# Shaping an antibody against a DUF2190 protein

The target is a DUF2190 family protein from Micrococcales, possibly just one domain of it. Its binding site combines several strands with loops, one rich in glycine.

Target: MKNEYMRPATELSLPVVAGTVSGDPVRVGVVNGVAATDRDAGGNPAGSATVVTDARSYEYEVAGAIAGPFTPVFLTARAGATAPVLSVTGTGAPWGYTVPKVGETGVRAATSGKAIVRPAQV

Starting antibody Fv: VH: QVQLVQSGAEVKKPGASVKVSCKASGYSITKYFIHWVRQAPGQGLEWMGRIFVKFDLIKYAPRLQDRVTMTRDTSTSTVYMELSSLRSEDTAVYYCASDYKKGYYWGQGTTVTVSS VL: DVVMTQSPLSLPVTLGQPASISCKSSQSLANEYGESSVNWFQQRPGQSPRRLIYQVSRRAPGVPDRFSGSGSGTDFTLKISRVEAEDVGVYYCLQYYDSLYLFGQGTRLEIK

All structures and binding effects here come from computation, and none from laboratory measurement. Numbering is sequential along each chain. Binder residues are marked VH or VL, and the template is the best design so far.

## Step 1: VL E32F

VL E32, in CDR-L1, has no steady target contact. Can an aromatic substitution matter there?

Prediction: The variant is more likely to bind, by the model, and becomes the template. VL F32 makes no steady contact either, so any benefit is probably indirect. Elsewhere, VH F55 trades target V34 for A36 and V52.

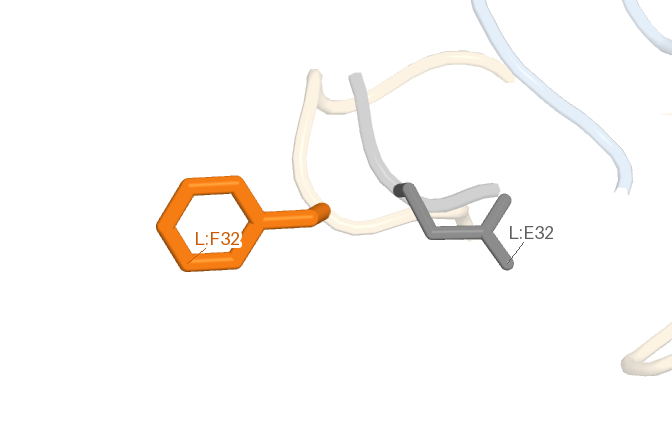
VL E32F, with the old binder laid onto the new pose and no target residue close enough to draw; close-ups show old side chains gray, new ones orange and target residues blue. The close-ups each come from a single predicted structure, whose polar contacts are dashed; the discussion ignores those that don't recur across predictions.

## Step 2: VL Y96H

VL Y96, in CDR-L3, rests against target S13. What does a smaller, more polar ring do?

Prediction: Binding is predicted to be far weaker, and the template stays. No reliable pose emerges, leaving the cause unclear.

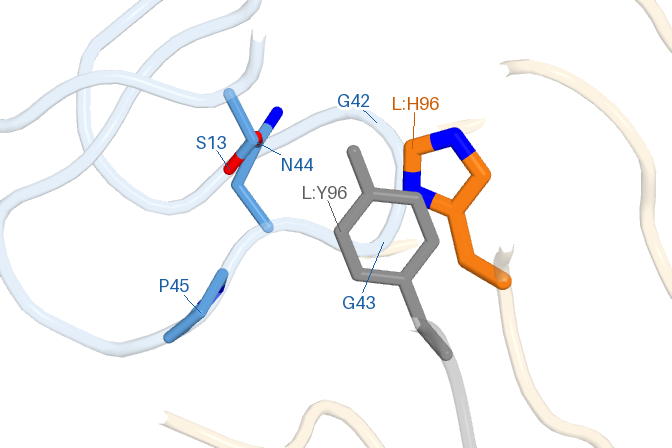
VL Y96H with target S13 and G42 to P45.

## Step 3: VH F52L + VL E35R

VH F52, in CDR-H2, covers target A36 and T37, while VL E35 meets target P45. What follows from a smaller hydrophobe and a charge reversal?

Prediction: The pair is expected to enhance affinity and is carried forward. VH L52 retains A36. VL R35 keeps P45 and hydrogen-bonds to the target A46 backbone, something glutamate cannot do as a donor. Either substitution could be responsible.

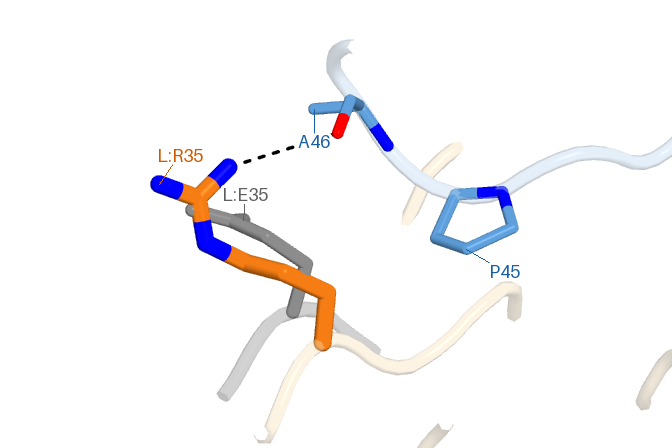
VL E35R with target P45 and A46.

## Step 4: VH V53I + VH K102R + VL Y96T + VL S99G

Neither VH residue holds a steady contact. VL Y96 now lies against target G43, and VL S99 hydrogen-bonds to target E11. How do the four fare together?

Prediction: This is a better predicted binder, and all four enter the template. VL T96 still meets G43, so that contact needs no ring. The serine's bond disappears, as do those from VH D99 to target G42 and G43. The contacts do not explain the gain.

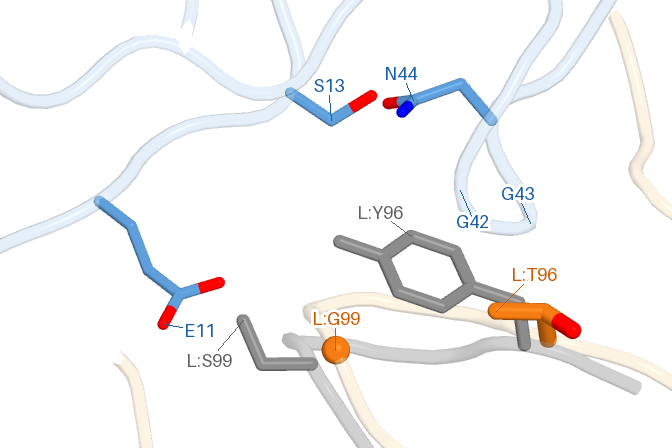
VL Y96T + VL S99G with target E11, S13 and G42 to N44.

## Step 5: VL Y33T

VL Y33 leans on target P15. How much does that ring contribute?

Prediction: The variant scores level with the template, which is retained. Threonine only grazes P15, suggesting that this packing adds little.

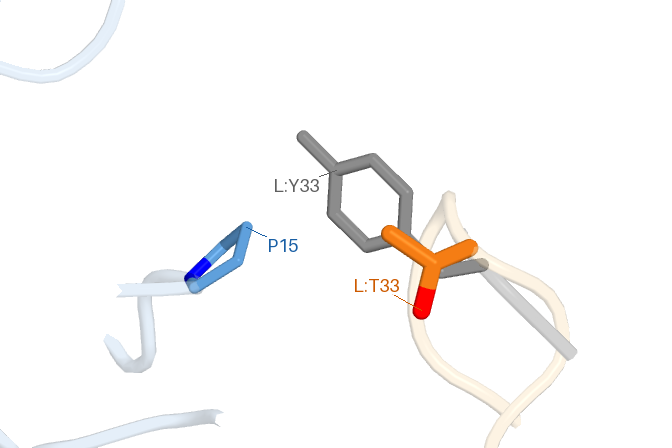
VL Y33T with target P15.

## Step 6: VH F33I

VH F33, in CDR-H1, spans target T37 and G42. Can a branched hydrophobe do the same?

Prediction: The design is far less likely to bind, by the model, and is dropped. Isoleucine keeps G42 but loses T37, and VH L52 slips off target A36. Phenylalanine's flat ring probably bridges this surface better.

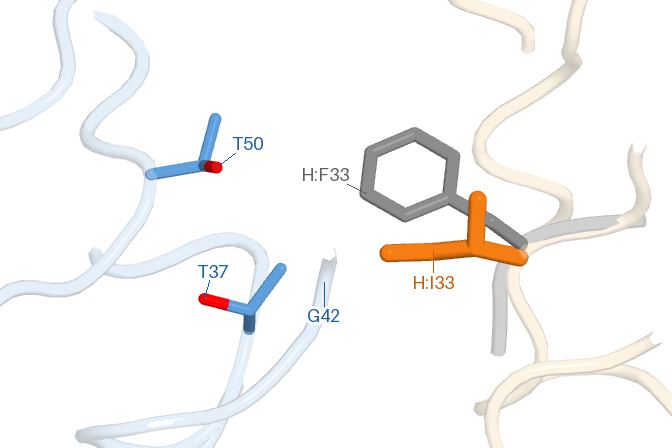
VH F33I with target T37, G42 and T50.

## Step 7: VH L52Y + VL Q55R

VH L52 touches target A36. VL Q55, in CDR-L2, hydrogen-bonds to target D40 and the D40 and N44 backbones, and packs against D40, P45 and A46. Is arginine suited to this acidic neighbor, with tyrosine added in VH?

Prediction: A large loss of affinity is expected, so neither is kept. There is no dependable pose. Arginine may not reproduce the amide's bonding, or tyrosine may fit badly.

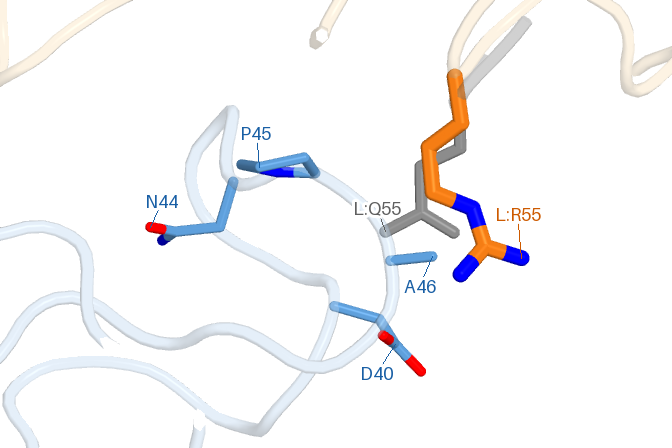
VL Q55R with target D40 and N44 to A46.

## Step 8: VH F55V + VH L57S + VL S37F + VL Y101G

VH F55 covers target V34, A36 and V52 and makes a backbone hydrogen bond to R56. VH L57 also meets V52. VL S37 bonds to the target G43 backbone and touches P45, and VL Y101 bonds to the G42 backbone. What happens when all four change?

Prediction: The variant scores far below the template and is discarded. Its pose is unresolved. Reduced hydrophobic cover and two lost hydroxyls are plausible causes, but cannot be separated.

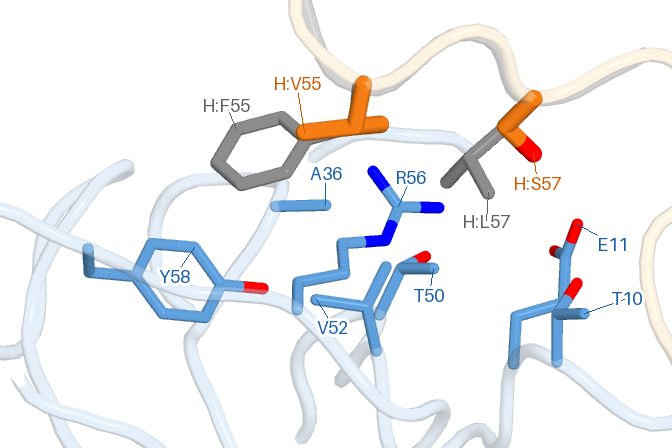
VH F55V + VH L57S, laid onto the earlier design's pose, with target residues including A36, V52 and R56.

## Step 9: VH F33W + VH R50P

VH F33 contacts target T37 and G42, and VH R50 forms a salt bridge with target E11. How do tryptophan and proline compare?

Prediction: They make a much poorer predicted binder and are set aside. Tryptophan loses T37, as isoleucine did. Proline has no steady contact and may distort its strand, although VH K59 takes over the salt bridge.

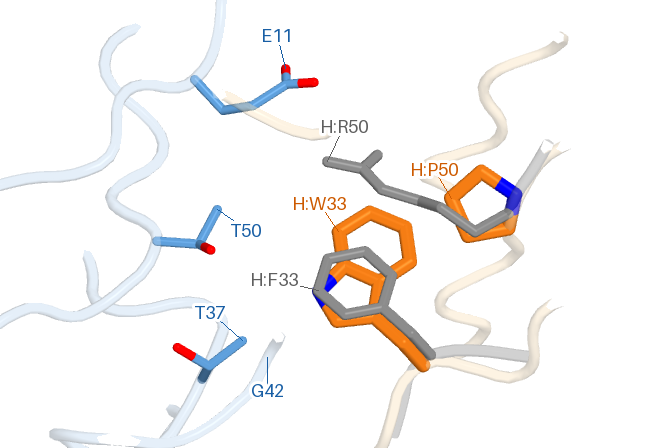
VH F33W + VH R50P with target E11, T37, G42 and T50.

## Step 10: VH D99E

VH D99, in CDR-H3, only brushes target G42 and G43. Does a longer reach matter?

Prediction: Expected affinity is essentially unchanged, and the template stands. Glutamate hydrogen-bonds to the G42 backbone, but the cost of ordering and desolvating it may cancel the benefit.

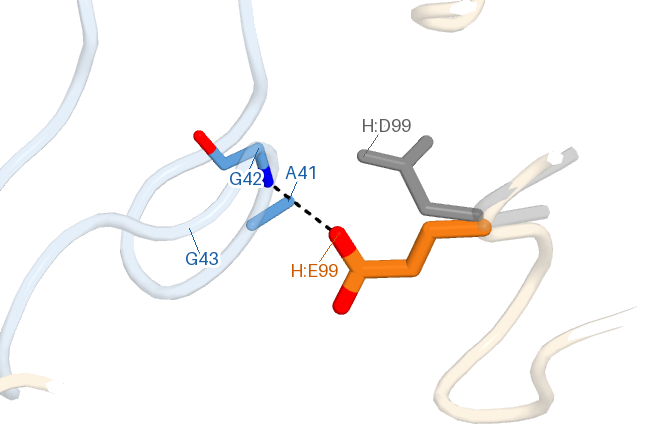
VH D99E with target A41 to G43.

## Step 11: VH L52Y + VL Q55D

VH L52 sits on target A36, and VL Q55 engages target D40 and N44 to A46. What if the tyrosine is paired with an acid?

Prediction: The pair is predicted to bind far more weakly and is not adopted. No trustworthy pose appears. Aspartate could repel D40, but the tyrosine shared with step 7 might explain both results.

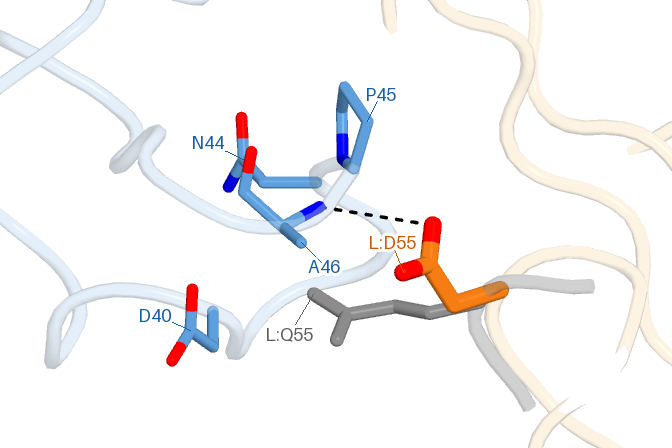
VL Q55D with target D40 and N44 to A46.

## Step 12: VH L52I

VH L52 packs against target A36. Are leucine and its isomer interchangeable here?

Prediction: Isoleucine is expected to reduce affinity, so leucine stays. The A36 contact survives, but VH L57 loses target V52. Branching nearer the backbone may disturb CDR-H2.

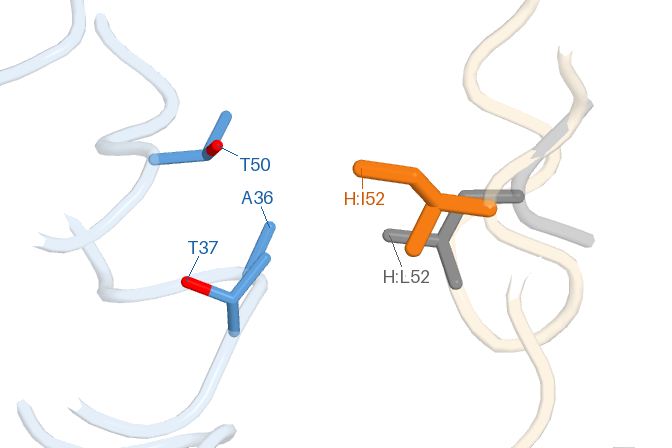
VH L52I with target A36, T37 and T50.

## Step 13: VH F33I + VH L52N + VH F55E + VH D99N

The first three residues together cover target V34, A36, T37, G42 and V52, while VH D99 skims G42 and G43. How does a more polar face fare?

Prediction: It scores far below the template, which remains. No convincing pose forms. Polar groups probably suit this largely nonpolar patch poorly, though VH F33I alone already brings a large predicted loss.

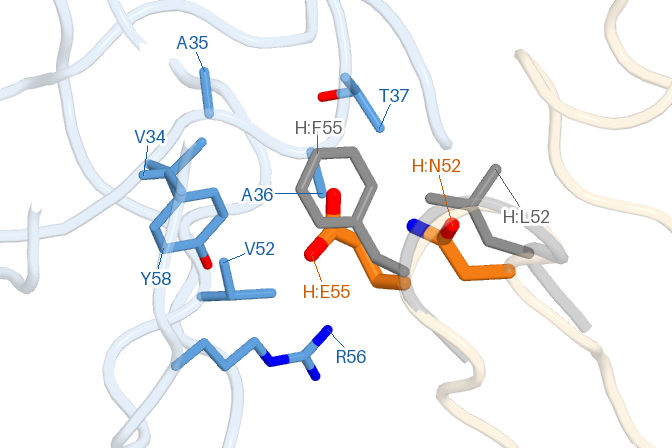
VH F55E + VH L52N, laid onto the earlier design's pose, with target residues including V34 to T37 and V52.

## Step 14: VH L52E + VL Y33D

These residues contact target A36 and P15, respectively. What do two acids do in their place?

Prediction: The model finds binding far less likely, and both are dropped. Glutamate scarcely reaches A36, and aspartate leaves P15. Since step 5 tolerates losing most P15 contact, the charges are likelier causes than the missing ring.

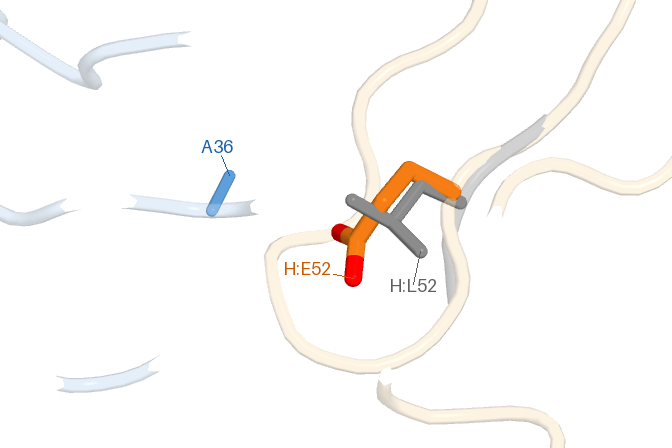
VH L52E with target A36.

## Step 15: VH L57F

VH L57 shares target V52 with VH F55. What does a second ring do?

Prediction: Much weaker binding is predicted, and leucine is retained. VH F57 holds V52, but VH F55 loses it and picks up target Y58. The rings seem to compete for space.

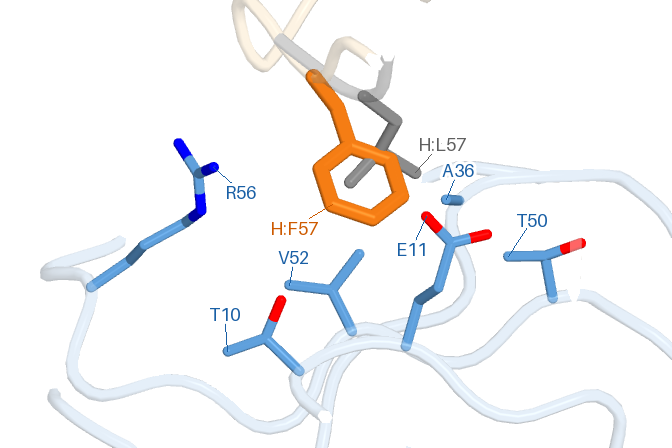
VH L57F with target residues including A36, V52 and R56.

## Step 16: VH R102V + VL S37G

VH R102 has no steady contact. VL S37 hydrogen-bonds to the target G43 backbone and touches P45. What does trimming both do?

Prediction: The result is a poorer predicted binder and is not kept. Valine has no steady contact either, and glycine hardly meets G43 or P45. The lost hydroxyl is the likelier cause, though it is not tested alone.

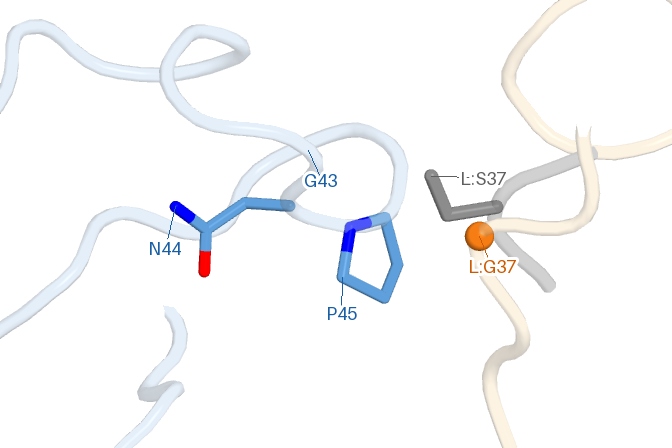
VL S37G with target G43 to P45.

## Step 17: VH K54S + VH D99S + VL R35V + VL S36Y

VL R35 packs against target A46 and bonds to its backbone. The others have only glancing contacts: VH K54 with target S22 and G23, VH D99 with G42 and G43, and VL S36 with P45. How does this set compare?

Prediction: It scores far below the template and is discarded. VL V35 touches P45 instead of A46, and the other three make little or no contact. Losing the arginine's bond may contribute.

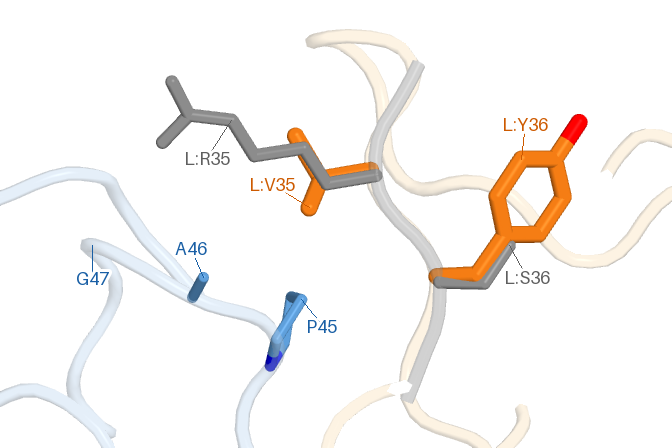
VL R35V + VL S36Y with target P45 to G47.

## What this target wants

The best design comes from step 4, carrying VH F52L + V53I + K102R and VL E32F + E35R + Y96T + S99G. It is predicted to bind far more tightly than the start, with moderate confidence in the modelled interface.

Final design: VH: QVQLVQSGAEVKKPGASVKVSCKASGYSITKYFIHWVRQAPGQGLEWMGRILIKFDLIKYAPRLQDRVTMTRDTSTSTVYMELSSLRSEDTAVYYCASDYKRGYYWGQGTTVTVSS VL: DVVMTQSPLSLPVTLGQPASISCKSSQSLANFYGRSSVNWFQQRPGQSPRRLIYQVSRRAPGVPDRFSGSGSGTDFTLKISRVEAEDVGVYYCLQTYDGLYLFGQGTRLEIK

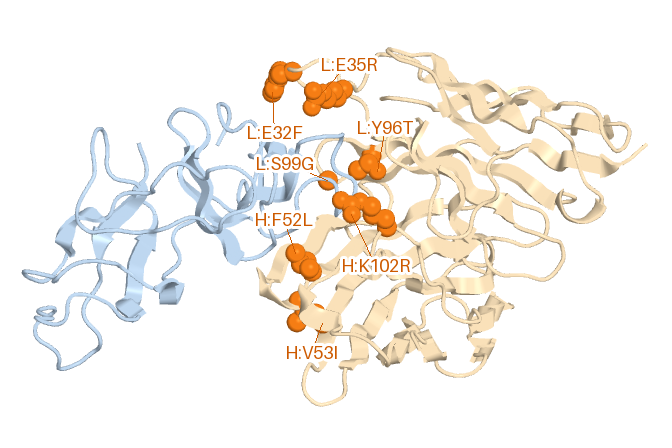
The final complex, target pale blue and binder pale orange, with side chains changed from the start as orange spheres.

The predictions favor closely fitted hydrophobes over the target's V34, A36, T37 and V52: phenylalanine at VH 33 and 55, and leucine at VH 52 and 57. Single substitutions support the choices at VH 33, 52 and 57. VH R50 supplies a positive partner for target E11.

Along the target loop from D40 to A46, they favor hydrogen-bonding side chains, namely VL R35, S37, Q55 and Y101, although this evidence comes from combined changes. VL Y33 and VH D99 each tolerate a substitution.

The predictions disfavor isoleucine at VH 33 or 52, phenylalanine at VH 57 and histidine at VL 96. Less certainly, they argue against polar groups on the hydrophobic patch and either charge at VL 55.